The target is a DC-UbP/UBTD2 N-terminal domain-containing protein from Selenastraceae, possibly a single domain of a longer chain.

Target sequence: MGCFQSKEEAAPGARPRGGKQEQEVAQIRKAVWKADQPLTAAELKRRRDEFWDTQPYYGGSKEIWDVLKAAVASEPALAKVLLEAAEVKVVRHDMSVSYDSRGFRYELPQFVLADPTNLLP

The binder is a 119-residue nanobody, numbered sequentially along its chain rather than by an antibody scheme.

Starting design: EVQLVESGGGLVQPGGSLRLSCAASGFTVGSYLMSWVRQAPGKGLEWVSYIRKNSNKTNYADSVKGRFTISRDNSKNTLYLQMNSLRAEDTASYYCARLSLSGGIRFVWGQGTLVTVSS

This is the structural model for those sequences.
């Protein structure tokens, strides 16, 4: 209890209730995709976890991958802060392509950006 | 122990000015990215400004550019937000935050200081 002075958070996964202002301003297009085979939520989560866990081994910076993971899970206002603080340039409205300050290109597949249209209950 | 204590909030009329302070202890403000974040009543968090570690590079939300200035004084270990030309929509609790990207994304927040802009 006394260890939470200054409200330290272990991860910025908490979502503020920021509304949809970033969606309207940025003209964000929600990714729309259909899985080749219908997926359960558990299967989708497992695929997403595997993606995020393995991408840093293939290139880029682990810190930037962590920022991207947090940004896609955050309300637009917090996502903007994270991306700007890390100097990440998002070049597609759906966040599918980003560059870090060193020029490394980060690609996010549709399955981490949005649920598929044929997600099983 | 890491602490951030905001102060300087209060009631001010539209067009007025306030200077917020964030006194830090347990770490050096110059060694971290520091930011101001606000939360209007019944609304979510809105990023206001940041100042990068080891430099004076700054950034601002569009809603406050030209009116607000973030700064820090490393000798006093204090972060500041100078707010000019205040508007009713600037009414919010203002929080000082330390951001670290090493070892995952970590925030340390103060308890906030309330700014009310009203006639």
């Amino acid at each position: 209890m006394g260890c939470f002075q200054s409200k330290e958070e272990a991860a910025p996964g908490a979502r503020p209730r920021g509304g949809k202002q970033e969606q309207e301003v940025a003209q964000i297009r929600k990714a729309v995709w259909k899985a080749d085979q219908p997926l359960t939520a558990a299967e989708l989560k497992r695929r997403r976890d595997e993606f995020w866990d393995t991408q840093p081994y293939y290139g880029g910076s682990k810190e930037i991958w962590d920022v991207l993971k947090a940004a896609v899970a955050s309300e637009p206002a917090l996502a903007k802060v994270l991306l700007e603080a890390a100097e990440v340039k998002v070049v597609r409205h759906d966040m599918s392509v980003s560059y870090d300050s060193r020029g490394f290109r980060y690609e996010l597949p549709q399955f981490v950006l949005a649920d598929p249209t044929n997600l099983l209950p | 122990e890491v602490q951030l204590v905001e102060s300087g909030g209060g009631l001010v009329q539209p067009g007025g000015s306030l200077r917020l302070s964030c006194a830090a202890s347990g770490f050096t403000v110059g060694s971290y990215l520091m930011s101001w974040v606000r939360q209007a009543p019944g609304k979510g968090l809105e990023w206001v400004s940041y100042i990068r570690k080891n430099s004076n590079k700054t950034n601002y939300a569009d809603s406050v550019k030209g009116r607000f200035t973030i700064s820090r004084d490393n000798s006093k270990n204090t972060l500041y937000l100078q707010m000019n030309s205040l508007r009713a929509e600037d009414t919010a609790s203002y929080y000082c935050a330390r951001l670290s990207l090493s070892g995952g994304i970590r925030f340390v927040w103060g308890q906030g200081t309330l700014v009310t802009v009203s006639s």

The site spans two helical stretches of the target, one bearing E63, D66, V67 and A70 and the other running from A77 to A86, along with loop residues E75 and E87. Every structure and binding effect described here is computed, and none is measured in a laboratory. Each round mutates the best design so far, called the parent.

The binder's I105, in CDR3, rests against target V67 and L82. How does I105L alter the interaction? It is predicted to diminish it, and the variant cannot be placed on the target with confidence. Leucine is about as large and greasy as isoleucine but branches farther from the backbone, so shape may matter here.

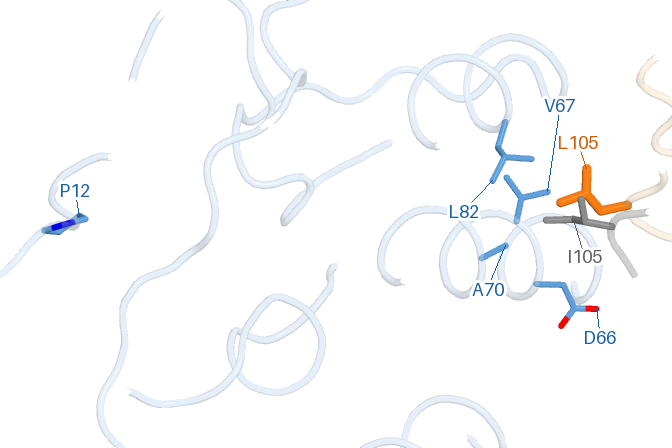
I105L is shown near target V67 and L82, with the old side chain gray, the new one orange and target residues blue, as in all the close-ups. The close-ups each come from a single predicted structure, whose polar contacts are dashed; some don't hold up in repeat predictions, and the text doesn't count them.

F107, also in the binder's CDR3, touches target L78 and L82 and forms a backbone-to-backbone hydrogen bond with E9. What is the verdict on F107K? Detrimental, by prediction, with no reliable pose emerging. A charged amine is probably a poor substitute for an aromatic ring beside leucines.

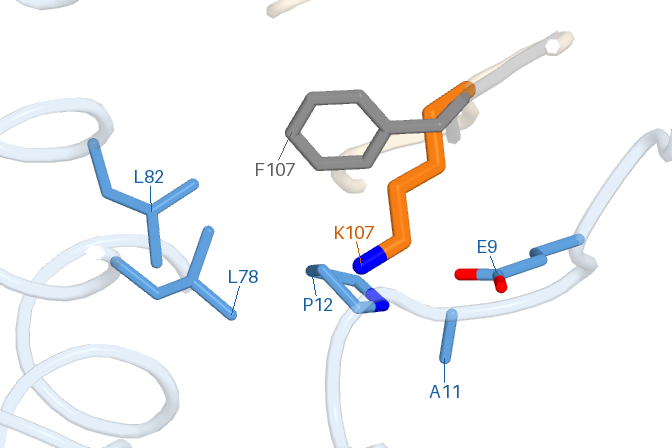
F107K is laid onto the parent's pose near target E9, L78 and L82.

F107G removes that same ring from beside target L78 and L82. Can this variant out-bind the parent? No, it is predicted to fall short, and its placement is uncertain. Glycine could still offer a backbone hydrogen bond, but it leaves the leucines uncovered and may loosen the loop.

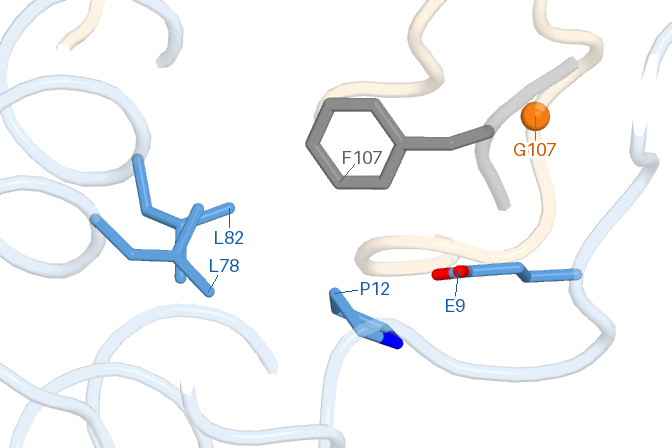
F107G is laid onto the parent's pose near target E9, L78 and L82.

The binder's Y50, in CDR2, lies against target E84. Does the Y50A variant bind less well than the parent? Yes, less well in the model, which finds no dependable arrangement for the pair. A methyl group is probably too short to reach the glutamate.

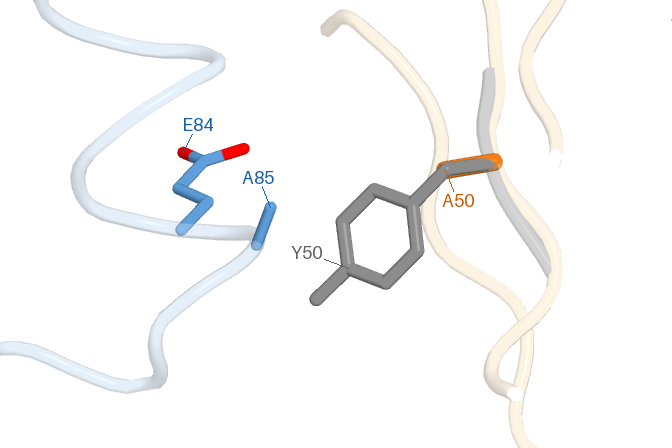
Y50A is laid onto the parent's pose beside target E84 and A85.

Y50L puts a larger aliphatic group in place of the tyrosine touching target E84. What does it do to the interaction? The computed interaction is diminished, again without a trustworthy pose. Taken with alanine, this suggests that the position needs tyrosine's flat ring, its hydroxyl or both.

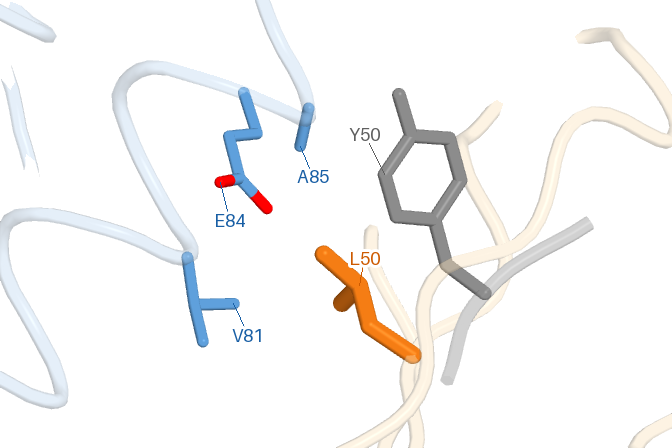
Y50L is shown with target V81, E84 and A85.

I105F replaces the binder isoleucine that meets target V67 and L82. What is the verdict? The prediction is detrimental, and the binding mode is left unresolved. Since leucine also loses, hydrophobicity alone seems insufficient, and isoleucine's compact, beta-branched shape may be what fits.

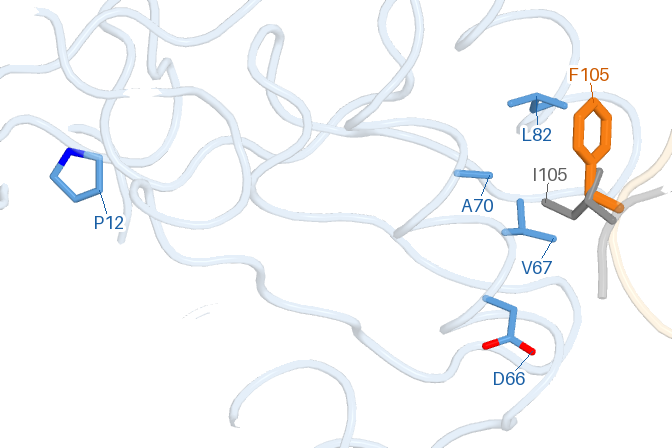
I105F is shown among target D66, V67, A70 and L82.

L33, in the binder's CDR1, contacts target A85. Can the L33F variant out-bind the parent? Yes, it is predicted to do so by a wide margin, and it becomes the parent. F33 keeps A85 and also reaches V81, while the pose shifts and binder R52 stops packing against target E87. V81 and A85 sit one helical turn apart, and a broad nonpolar ring plausibly covers both.

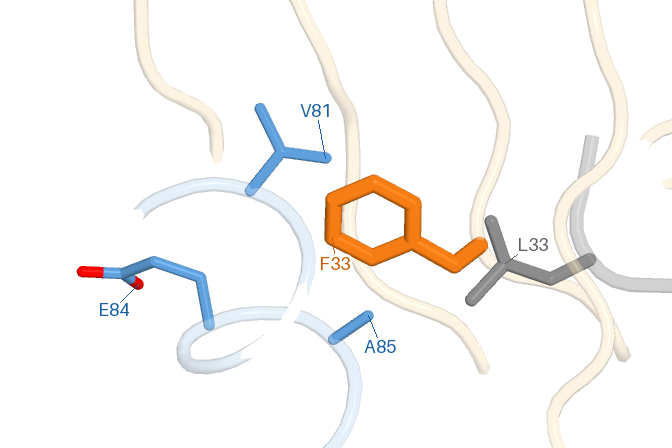
L33F is shown against target V81, E84 and A85.

In this new parent, binder F107 only grazes target L78 and L82. Does the F107W variant bind less well? No, it is expected to bind better, and the mutation is carried forward. The pose adjusts and W107 settles against target V81. The larger indole probably reaches hydrophobic surface that phenylalanine misses, consistent with the losses for lysine and glycine.

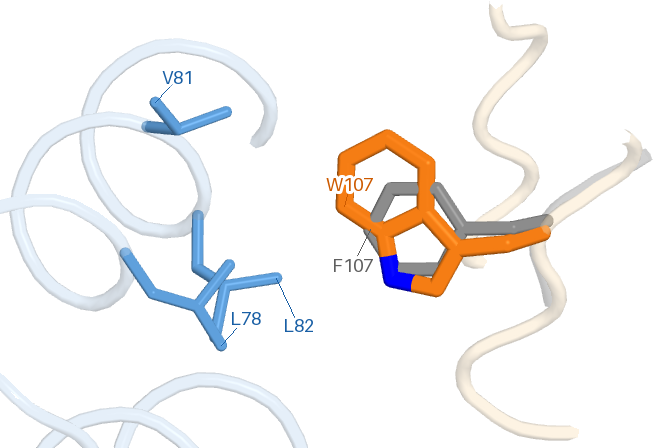
F107W is shown with target L78, V81 and L82.

The binder's N54, in CDR2, has no lasting contact with the target. How does N54G change the interaction? It leaves the predicted interaction essentially unaltered, so the parent stays. G54 makes no steady contact either. Nearby, binder R52 gains a hydrogen bond to the backbone of target E84 and packs against E87, but these additions bring no clear benefit.

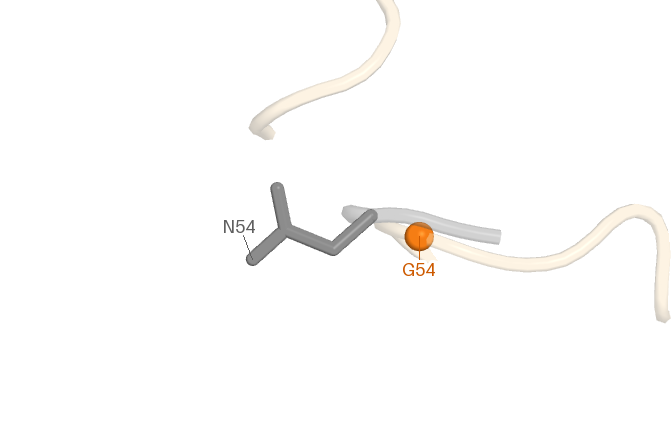
N54G is shown with no target residue close enough to be drawn.

Binder F33 now lies across target V81, E84 and A85. What is the verdict on F33M? Detrimental, according to the model. M33 retains E84 and A85 but not V81, and as the pose shifts, binder W107 trades V81 for L78. A thin, flexible side chain seems to cover the valine less effectively than a ring.

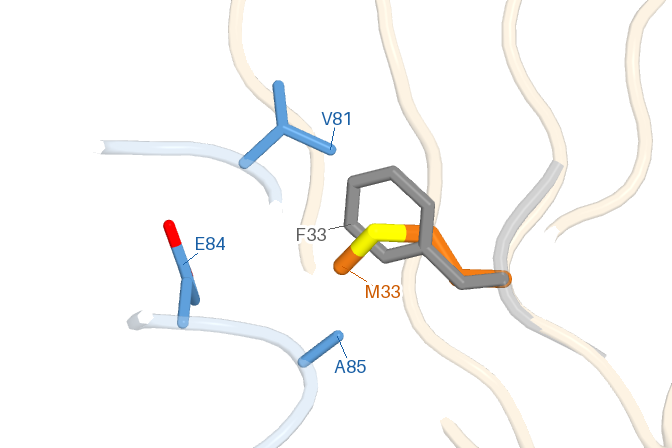
F33M is shown near target V81, E84 and A85, with the old binder laid onto the new pose.

F33Y adds a hydroxyl to the ring that contacts target V81, E84 and A85. Can it out-bind the parent? No, its computed binding falls short. The nanobody takes a different pose, in which Y33 holds only A85. The hydroxyl may be too bulky or too polar for this spot.

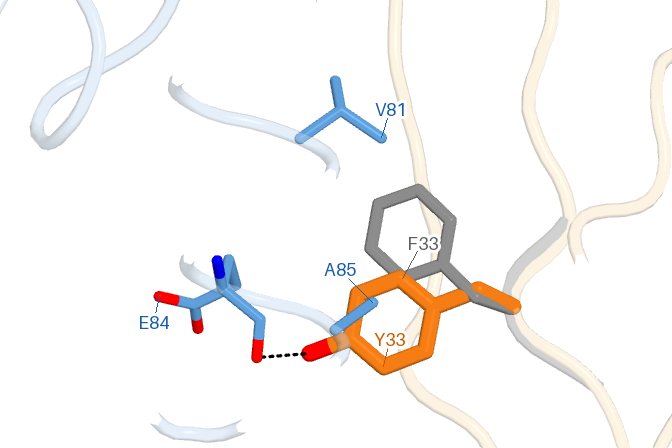
F33Y is shown near target V81, E84 and A85, with the old binder laid onto the new pose.

L101, in the binder's CDR3, nestles among target E63, V67, A85 and A86. Does the L101Y variant bind less well than the parent? Yes, far less well by prediction. Y101 keeps E63, V67 and A86 but loses A85, the pose moves, and binder I105 parts from target L82. Tyrosine is probably too large for this space between the helical stretches and displaces the loop.

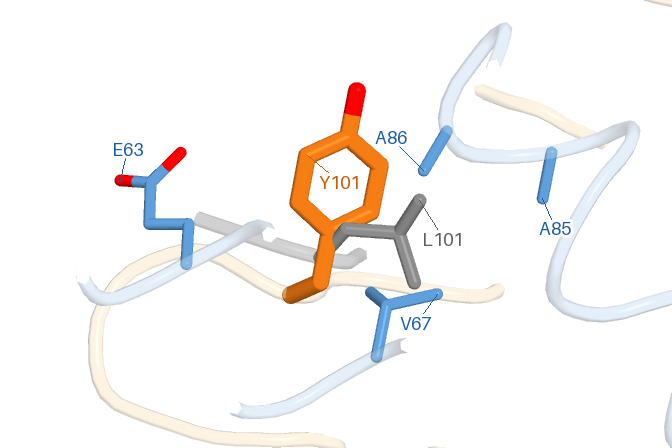
L101Y is shown among target E63, V67, A85 and A86, with the old binder laid onto the new pose.

The binder's S35, in CDR1, has no steady hold on the target. How does S35T affect the interaction? The modelled interaction is enhanced, and this variant becomes the parent. T35 touches target V81, likely through its added methyl group. The binder's framework contacts change too: L45 gains target E75 and L78, while W47 exchanges L78 for K80.

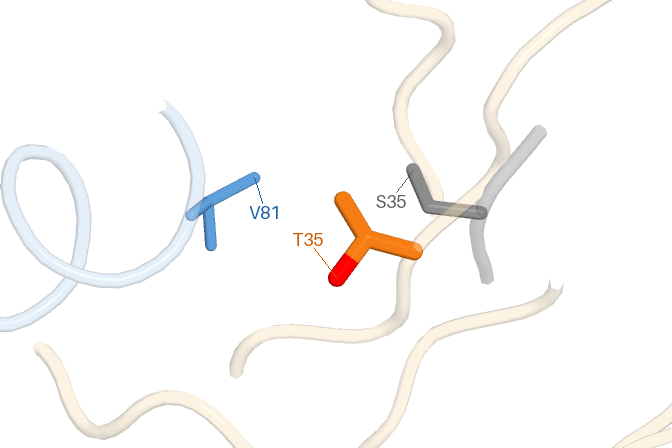
S35T is shown beside target V81.

With T35 in place, binder F33 rests on target V81 and A85. What is the verdict on F33V? It is predicted to be detrimental. The pose shifts and V33 contacts A85 alone, as the original leucine does. Valine appears too short to span the helical turn.

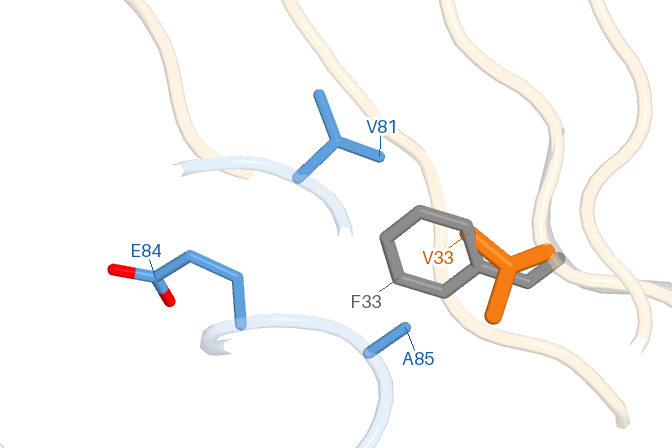
F33V is shown with target V81, E84 and A85.

F33Y returns, this time in the T35 parent, replacing the ring on target V81 and A85. Can it out-bind this parent? No, it falls far short in the prediction. Y33 again misses V81, and binder Y50 loses its hydrogen bond to target E84. A new salt bridge between binder R52 and target E87 does not compensate. The hydroxyl seems unwelcome in either background.

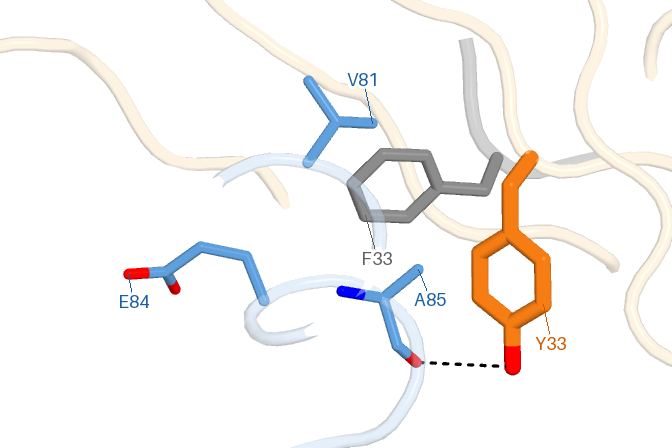
F33Y in the T35 parent is shown with target V81, E84 and A85.

The binder's R52, in CDR2, hydrogen-bonds to the backbone of target E84 and leans on E87. Does the R52N variant bind less well? Yes, it is expected to bind less well. N52 preserves the hydrogen bond but loses E87. The pose shifts, separating binder T35 from target V81 and binder L45 from target E75 and L78. Arginine's length and positive charge may help anchor the nanobody at this acidic edge.

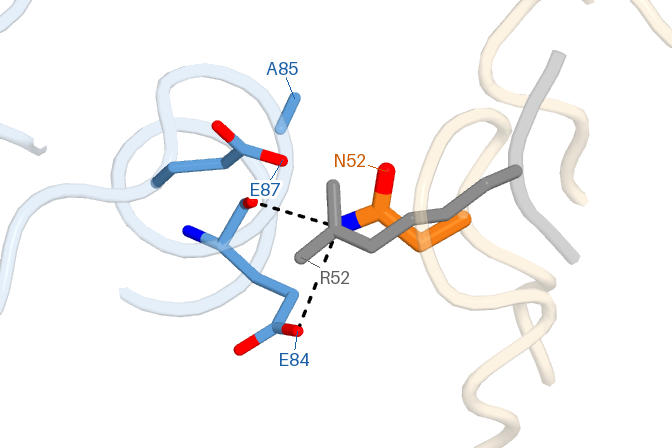
R52N is shown near target E84, A85 and E87.

Which design comes out best overall? The one carrying L33F, S35T and F107W, which has a confidently modelled interface and is predicted to bind far better than the start.

Final design: EVQLVESGGGLVQPGGSLRLSCAASGFTVGSYFMTWVRQAPGKGLEWVSYIRKNSNKTNYADSVKGRFTISRDNSKNTLYLQMNSLRAEDTASYYCARLSLSGGIRWVWGQGTLVTVSS

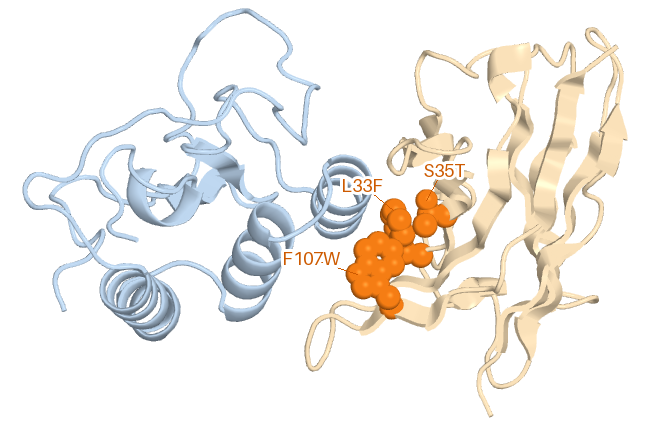
The final complex is shown with the target pale blue, the binder pale orange and the side chains that differ from the start as orange spheres.

What does this target want from a binder? The predictions favor close nonpolar coverage of target V81 and its neighbours L78, L82 and A85. That means phenylalanine at binder position 33, threonine at 35 and tryptophan at 107, and each of these retained mutations adds contact with V81. Toward target V67, they favor leucine at binder 101 and isoleucine at 105. At the acidic edge formed by target E84 and E87, they favor tyrosine at binder 50 and arginine at 52. Binder L45, W47, L99 and W109 complete the modelled interface, though no round tests them, and position 54 tolerates glycine without gain.

The predictions argue against tyrosine or aliphatic side chains at binder 33, lysine or glycine at 107, a large ring at 101 or 105, and even leucine at 105. They also disfavor smaller replacements at 50 and 52. Added bulk appears to help where it reaches V81 without bringing a new polar group along.